Reading a Phenylalanine-Lined Site, One Substitution at a Time

An aromatic ring held out on a loop is an unusual handle for a binder, and the target here, a bacterial SRPBCC domain-containing protein, offers one: a phenylalanine, with a loop tyrosine also within the site. Around them lie an arginine, a histidine and a glycine-rich stretch. The binder is a three-helix miniprotein. Everything below, structures and effects alike, is computed from predicted models of the interface; nothing has been measured, and whether any of these designs really binds is unknown.

Target sequence: MTEQQADTDVRVEVGVEAPIERTFQVFTERVESWWPRAYRLGESAWVDVVIEPHEGGRWYERGQDGNDCDWGRVLVWDPPLRLVLSWQIGVTFAAQSDPGLASRVDLRFESDGPSRTNVTLVHSDFEKHGEGWESMRGGVAHEGGWPGILKAFAEVAATQ

Starting binder sequence: MEAFEALSPELQERVRELLEKYGNLIVFQLRDDIEEGDYSEEEREELRAYLRETKEEWERKYR

Predicted complex (target, then binder):
């Protein structure tokens, strides 16, 4: 490979029929309303999914059993334009706390008129997960991964 | 023995369908399919064993 890791990145774009501020708000404040419930990491169904609104904040699910399961951290908080999260979910889809083993999810929000927003997600640095990172990438790149997740997001954001 | 090979042919076909649709995300989708699908309790236990063994194998391989 001649240069960067662009060949291994996962990039998904979605158009959202909502103003940029609402689009960012739904993404960051209403995660539980659009994140697929089948993808919980915890032992029990979650009652909330939270992104804390600041750099260094947690990104986590809260289970009915009262236990939190951390998914990662907020690396960049620049509303309403950009959100960057660490992906601290390992190759077996289990949460882990070492940021050196985390990949990166970069969300960009661009206004496409007063009632429409273009959202671009780039998931990069998969190799930091270590052996098995190709399987992790394959999972989130698959139709049921980021493409399906962002489609669900766009549908909810449009109805706010 | 391979966890997949232990499944009945009918269950192998179902797992193949889920793998084709979800890839590695099958560990999530099969979990739901076991509870929601039209399976006997014996079939559910076989699928749960498959899931458990698959996750344990991943944990051993990628630790």

The phenylalanine is Phe93 of the target and the tyrosine is Tyr39. In the starting model, binder helix 2 lies across both, using Leu25 and Phe28. Binder Arg31 reaches target Arg40, helix 1 meets target His142 and Gly144, and helix 3 covers target Thr92 and its surroundings. Each variant below is compared with the current lead, which at first is this starting design.

What happens when Glu20 on binder helix 1 becomes arginine and Tyr62 on helix 3 becomes tryptophan (Glu20Arg, Tyr62Trp)?

Result: predicted affinity is about the same, and the current lead stays. Arg20 keeps the backbone hydrogen bond to target His142 that Glu20 makes. Trp62 still packs against Val91, Glu131 and Gly132, and adds Ser135. The likely reading is that one large aromatic stands in for another here, with the extra contact bringing no clear benefit.

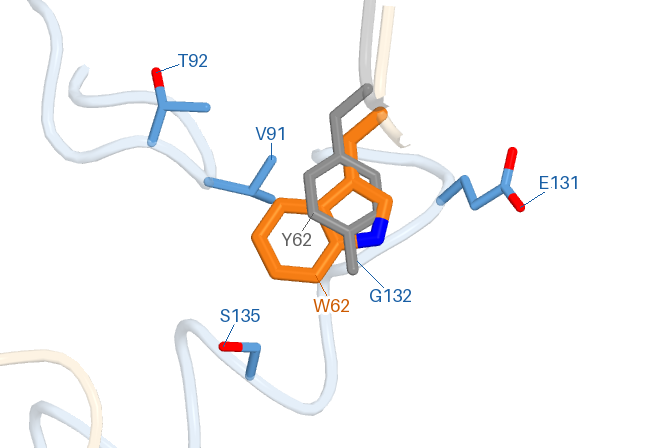
Close-up of Tyr62Trp, with the old side chain in gray, the new one in orange and target residues Val91, Thr92, Glu131, Gly132 and Ser135 in blue. These views use one predicted model apiece and draw its polar contacts as dashes; a bond that most other predictions lack is treated as absent in the text.

Can Leu25 on helix 2 become isoleucine while, on helix 3, Glu59 becomes lysine and Tyr62 becomes leucine (Leu25Ile, Glu59Lys, Tyr62Leu)?

Result: a predicted loss, so the lead is unchanged. Before the change, Leu25 packs against target Tyr39, Phe93 and Gly139, Tyr62 covers Val91, Glu131 and Gly132, and Glu59 only grazes Thr92. The variant's predicted pose is too uncertain to read new contacts from. Losing the Tyr62 ring may contribute, but the substitutions come together and none can be singled out.

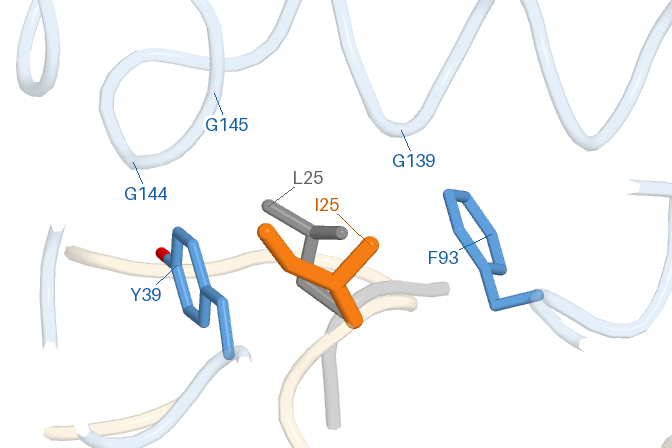
Close-up of Leu25Ile beside target residues Tyr39, Phe93, Gly139, Gly144 and Gly145.

What if Tyr22 on helix 1 becomes lysine, Arg31 on helix 2 becomes tyrosine and Glu59 on helix 3 becomes isoleucine (Tyr22Lys, Arg31Tyr, Glu59Ile)?

Result: this is expected to be a weaker binder, and the lead is kept. In the lead, Tyr22 packs on target Gly144. Arg31 packs on Arg40 and its side chain hydrogen-bonds to the backbone of Ala38 and Arg40, despite sitting near Arg40's like charge. The model of the variant is not settled enough to show what replaces these contacts, so the cause stays open.

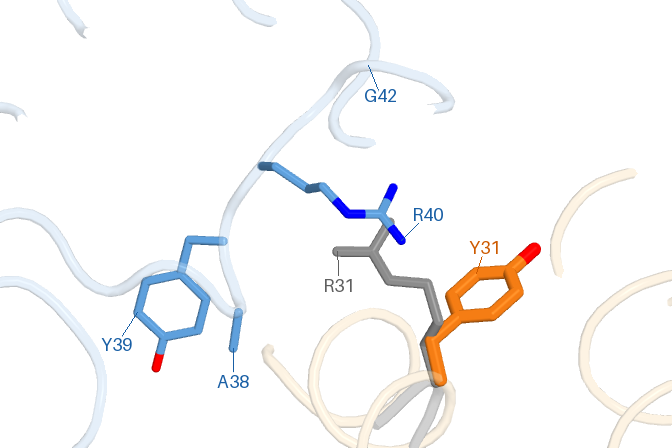
Close-up of Arg31Tyr, with the variant laid onto the earlier design's pose, near target residues Ala38, Tyr39, Arg40 and Gly42.

Would helix 2 do as well with Leu25 changed to phenylalanine and Phe28 changed to tyrosine (Leu25Phe, Phe28Tyr)?

Result: predicted affinity is lower, and the lead is retained. Leu25 starts out against target Tyr39, Phe93 and Gly139, while Phe28 packs on Tyr39, Leu41 and Phe93. No trustworthy placement emerges for either new ring. Tyrosine adds a polar hydroxyl to a greasy contact, which may be a cost, but the pair does not separate that from the larger side chain at position 25.

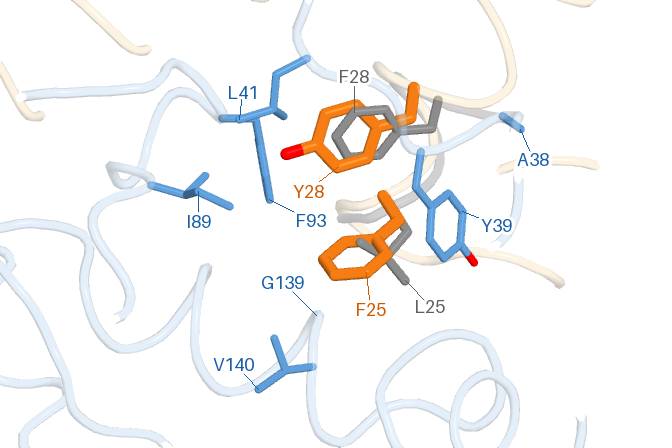
Close-up of Leu25Phe and Phe28Tyr with target residues Ala38, Tyr39, Leu41, Ile89, Phe93, Gly139 and Val140.

How does the binder fare with Phe28 as valine and Arg31 as threonine on helix 2, and Glu59 as histidine on helix 3 (Phe28Val, Arg31Thr, Glu59His)?

Result: the change is expected to hurt, so nothing is carried forward. Phe28 gives up its aromatic ring, and Arg31 gives up the long charged side chain that reaches the backbone of target Ala38 and Arg40. Both replacements are smaller, which plausibly leaves the site less well covered. The variant's pose is unreliable, however, and the share owed to each substitution is unknown.

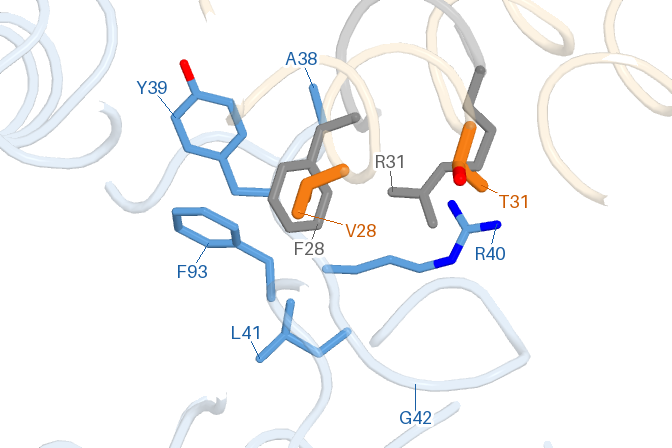
Close-up of Phe28Val and Arg31Thr around target residues Ala38, Tyr39, Arg40, Leu41, Gly42 and Phe93.

What becomes of the interface when each helix takes a smaller, polar residue: Tyr22 to serine, Leu25 to threonine and Trp58 to glutamine (Tyr22Ser, Leu25Thr, Trp58Gln)?

Result: a predicted loss; the lead stands. The original residues pack on target Gly144 (Tyr22), on Tyr39, Phe93 and Gly139 (Leu25), and on Thr92 and Phe93 (Trp58). Replacing two aromatics and a leucine with polar side chains probably weakens that packing. The prediction gives no firm view of the new arrangement, and the three effects remain tangled.

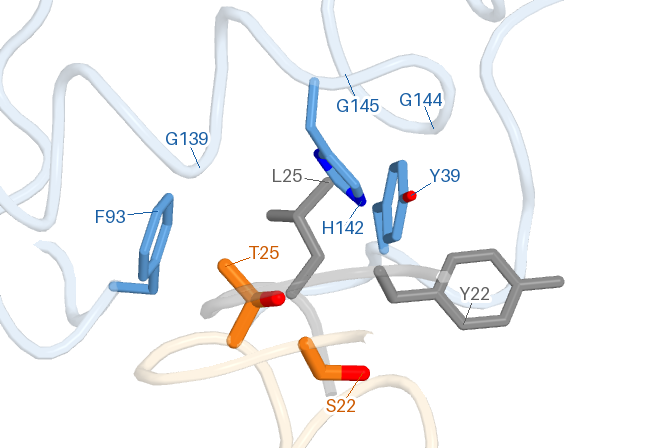
Close-up of Leu25Thr and Tyr22Ser with target residues Tyr39, Phe93, Gly139, His142, Gly144 and Gly145.

Can helix 2 take proline at Asn24 and tyrosine at Phe28, with alanine replacing Glu59 on helix 3 (Asn24Pro, Phe28Tyr, Glu59Ala)?

Result: predicted affinity falls, and the lead does not change. Asn24 packs on target Phe93 and its side chain hydrogen-bonds to the backbone of Ser135. Proline cannot supply that side-chain bond, and it often disturbs helices, so it is a reasonable suspect. It is not a proven one, since the new pose is uncertain and Phe28Tyr comes along with it.

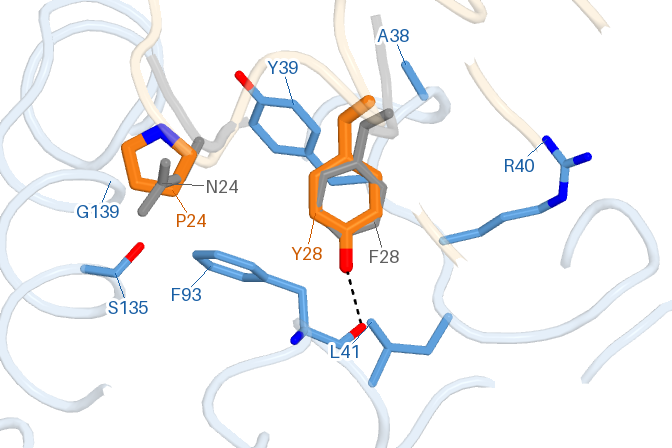
Close-up of Phe28Tyr and Asn24Pro near target residues Ala38, Tyr39, Arg40, Leu41, Phe93, Ser135 and Gly139.

Is there room for arginine in place of Leu19 on helix 1 and isoleucine in place of Asn24 on helix 2 (Leu19Arg, Asn24Ile)?

Result: no clear change is predicted, so the lead remains. Position 19 has no steady target contact either way. Ile24 loses the side-chain hydrogen bond to the backbone of target Ser135 but packs on Ser135 as well as Phe93. The added greasy contact may offset the lost polar one.

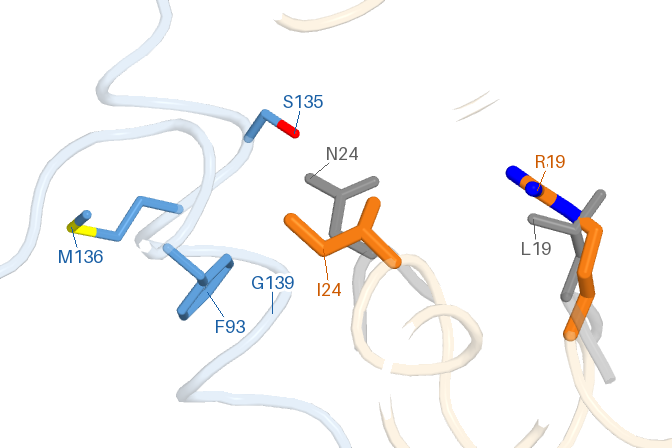
Close-up of Asn24Ile and Leu19Arg with target residues Phe93, Ser135, Met136 and Gly139.

What do a serine for Glu2 near the start of the chain, an arginine for Asp32 on helix 2 and an arginine for Lys55 on helix 3 add up to (Glu2Ser, Asp32Arg, Lys55Arg)?

Result: a predicted gain, and this variant becomes the current lead. The substituted positions themselves show little: Arg32 touches target Ala38 less than Asp32 did, Arg55 only brushes Thr92, and position 2 stays clear of the target. Elsewhere, binder Glu35 forms a salt bridge with target Arg40, Phe28 adds packing on Ala38 and Tyr62 on Ser135, while Gln29 loses its hydrogen bond to Tyr39. The new pairing of opposite charges may help, though no single substitution can claim it.

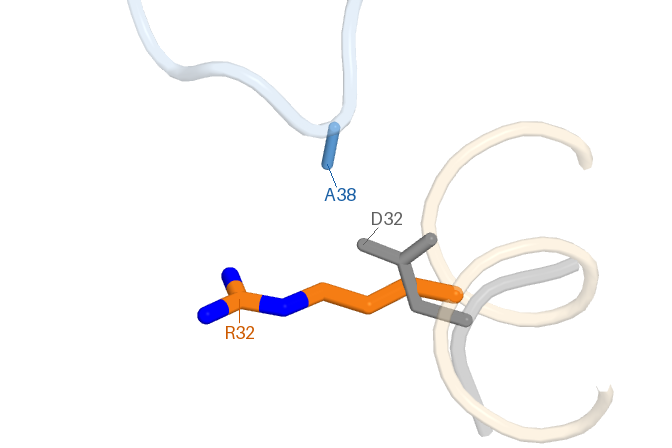
Close-up of Asp32Arg beside target residue Ala38.

How much does helix 1 tolerate if Leu19 becomes asparagine, Glu20 becomes leucine and Tyr22 becomes alanine (Leu19Asn, Glu20Leu, Tyr22Ala)?

Result: this is expected to be a much weaker binder, and the lead is kept. In it, Leu19 lightly touches target His142, Glu20 and Tyr22 make backbone hydrogen bonds to His142, and Tyr22 packs on Gly144. Alanine removes the whole Tyr22 ring, a plausible part of the loss. With no dependable pose for the variant, the rest cannot be assigned.

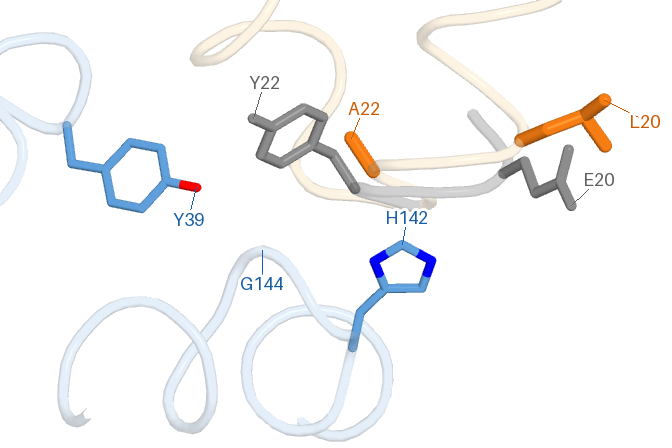
Close-up of Tyr22Ala and Glu20Leu with target residues Tyr39, His142 and Gly144.

What if helix 2 carries phenylalanine at Leu25 and isoleucine at Gln29 (Leu25Phe, Gln29Ile)?

Result: predicted affinity is far higher, and the variant becomes the new lead. Phe25 keeps the packing on target Tyr39, Phe93 and Gly139 and extends it to Val140 and Gly145. Ile29 packs on Tyr39, where Gln29 made only light contact. More nonpolar surface against the aromatic patch is a likely reason. Leu25Phe also appeared in the losing pair with Phe28Tyr, so its effect seems to depend on its company or on the improved background.

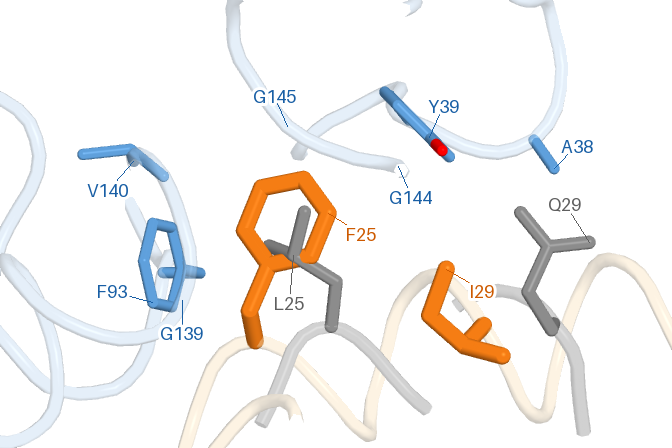
Close-up of Leu25Phe and Gln29Ile with target residues Ala38, Tyr39, Phe93, Gly139, Val140, Gly144 and Gly145.

Does the new lead accept histidine at Phe28 and methionine at Arg31 on helix 2, plus isoleucine at Trp58 on helix 3 (Phe28His, Arg31Met, Trp58Ile)?

Result: a large predicted loss, so the lead holds. Phe28 had packed on target Tyr39, Leu41 and Phe93, Arg31 had bonded to the backbone of Ala38 and Arg40, and Trp58 had packed on Thr92. Methionine lacks arginine's charge and hydrogen-bonding groups, which may matter. The variant's pose is not clear enough to apportion blame.

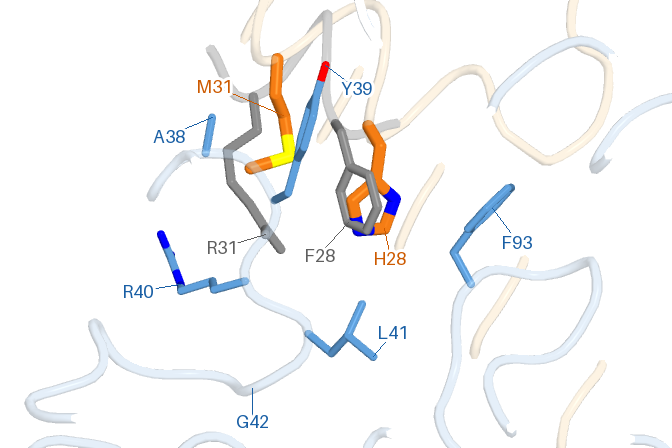
Close-up of Phe28His and Arg31Met near target residues Ala38, Tyr39, Arg40, Leu41, Gly42 and Phe93.

Can Lys21 and Tyr22 on helix 1 become asparagine and isoleucine while Glu35 on helix 2 shortens to aspartate (Lys21Asn, Tyr22Ile, Glu35Asp)?

Result: predicted affinity is lower, and the lead is unchanged. Here the contacts are readable. Asn21 loses Lys21's packing on target His142. Ile22 still packs on His142 but loses Gly144, both the packing and the side-chain hydrogen bond to its backbone. Asp35 barely reaches Arg40, so the salt bridge goes. The shorter acid and the missing tyrosine hydroxyl are both likely contributors.

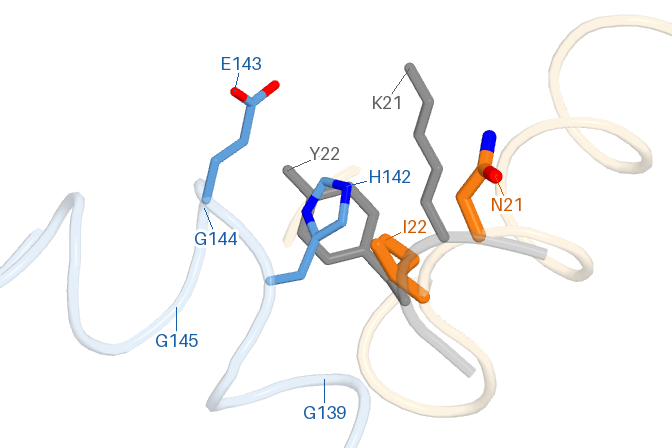
Close-up of Tyr22Ile and Lys21Asn with target residues Gly139, His142, Glu143, Gly144 and Gly145.

What follows from threonine at Lys21 on helix 1, with glycine at Asn24 and tryptophan at Phe25 on helix 2 (Lys21Thr, Asn24Gly, Phe25Trp)?

Result: the change is expected to hurt badly, and the lead stays. Trp25 keeps all of Phe25's packing and even gains a side-chain hydrogen bond to the backbone of target Gly144. Thr21 trades packing on His142 for a backbone hydrogen bond. Gly24, having no side chain, loses the packing on Phe93 and the side-chain bonds to Val91 and Ser135, keeping only a backbone bond to Ser135. That loss is the most visible candidate, though not an isolated one.

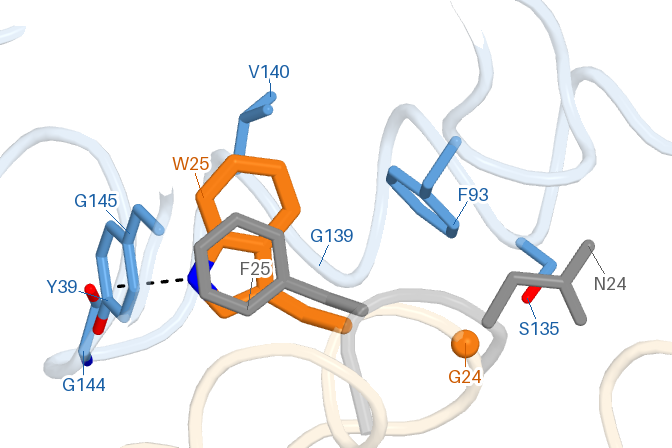
Close-up of Phe25Trp and Asn24Gly with target residues Tyr39, Phe93, Ser135, Gly139, Val140, Gly144 and Gly145.

Can helix 2 exchange Phe28 for isoleucine and Glu35 for phenylalanine (Phe28Ile, Glu35Phe)?

Result: predicted affinity drops sharply, so the lead is kept. Ile28 still packs on target Tyr39 and Phe93 but loses Leu41. Phe35 cannot form the salt bridge with Arg40 and finds no steady contact instead. Nearby, Arg31 loses its hydrogen bond to the backbone of Ala38 and its packing on Arg40. Removing the negative charge probably costs something, alongside the smaller side chain at 28.

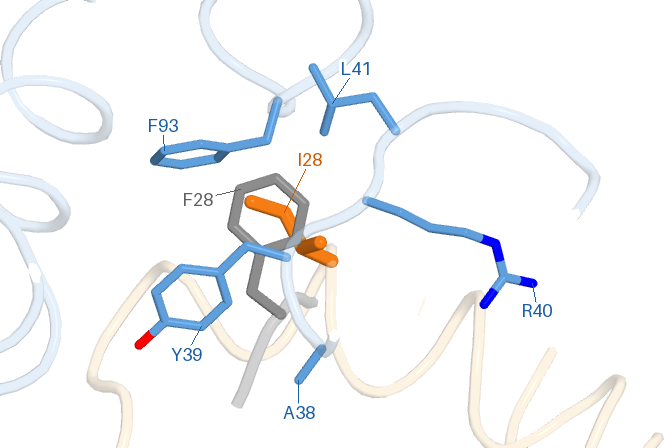
Close-up of Phe28Ile with target residues Ala38, Tyr39, Arg40, Leu41 and Phe93.

Would a larger ring at Phe28 on helix 2 and arginine at Lys21 on helix 1 serve better (Lys21Arg, Phe28Trp)?

Result: this is predicted to be a far weaker binder, and the lead remains. Trp28 keeps every packing partner of Phe28 and adds target Trp87. Meanwhile Arg21 barely touches His142, Tyr22 loses its packing on Gly144, and Trp58 loses Thr92. The bulk of tryptophan may come at the expense of contacts elsewhere; more packing at one position does not guarantee a better interface.

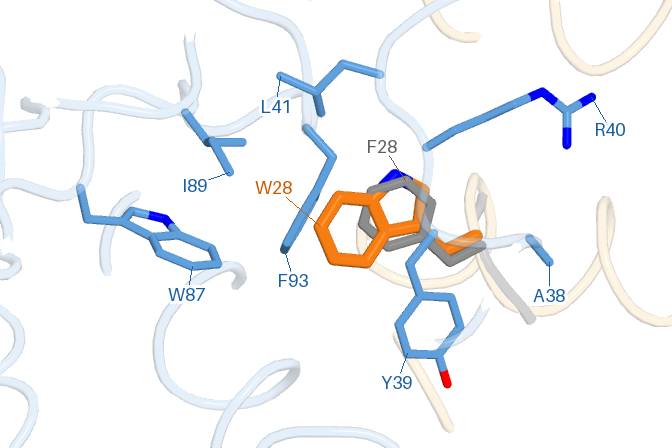
Close-up of Phe28Trp with target residues Ala38, Tyr39, Arg40, Leu41, Trp87, Ile89 and Phe93.

What do leucine at Tyr50, tyrosine at Trp58 and alanine at Glu59, all on helix 3, do together (Tyr50Leu, Trp58Tyr, Glu59Ala)?

Result: a predicted gain, and the variant becomes the current lead. Tyr58 packs on target Thr92 just as Trp58 did. Ala59 gives up a marginal touch on Thr92, and position 50 has no steady target contact before or after. These contacts do not explain the improvement, and the substitutions are not separated.

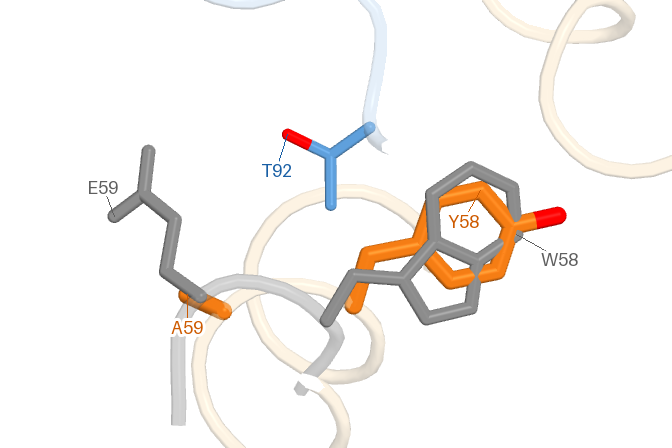
Close-up of Trp58Tyr and Glu59Ala beside target residue Thr92.

That last lead is the best design overall, and its predicted affinity is far higher than that of the starting binder.

Final binder sequence: MSAFEALSPELQERVRELLEKYGNFIVFILRRDIEEGDYSEEEREELRALLRETREEYARKYR

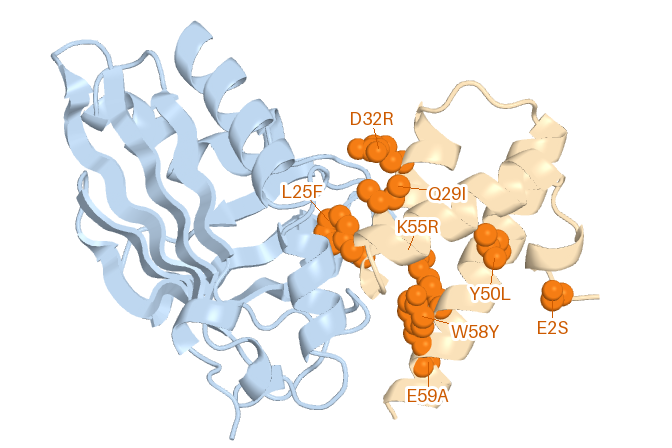
The whole final complex, with the target in pale blue, the binder in pale orange and the side chains that differ from the start shown as orange spheres.

What does this target want from a binder? The predictions favor an aromatic and nonpolar face on helix 2, laid against target Tyr39 and Phe93. Position 28 looks best as phenylalanine: tyrosine, valine, histidine, isoleucine and tryptophan all appear in losing variants, though always with other substitutions. Position 25 favors phenylalanine when paired with isoleucine at 29, while isoleucine or threonine at 25 appears only in losses.

Around that core, the predictions favor polar groups with specific partners. Arg31 serves the backbone of target Ala38 and Arg40, and in the final model it also forms a salt bridge with Glu43. Glu35 pairs with Arg40, and neither a shorter acid nor an uncharged ring fares well there. Asn24 is useful but not irreplaceable: isoleucine roughly holds level, while proline and glycine appear in losses.

At the edges, keeping Tyr22 against His142 and Gly144 looks wise, as does keeping Lys21 near His142. Position 58 favors an aromatic over glutamine or isoleucine, and position 62 accepts tyrosine or tryptophan, with leucine seen only in a loss. The things to avoid are small or polar replacements in the aromatic core, loss of the charge facing Arg40, and extra bulk at position 28. Because most substitutions were tried in company, these are leanings to test one at a time, not settled rules.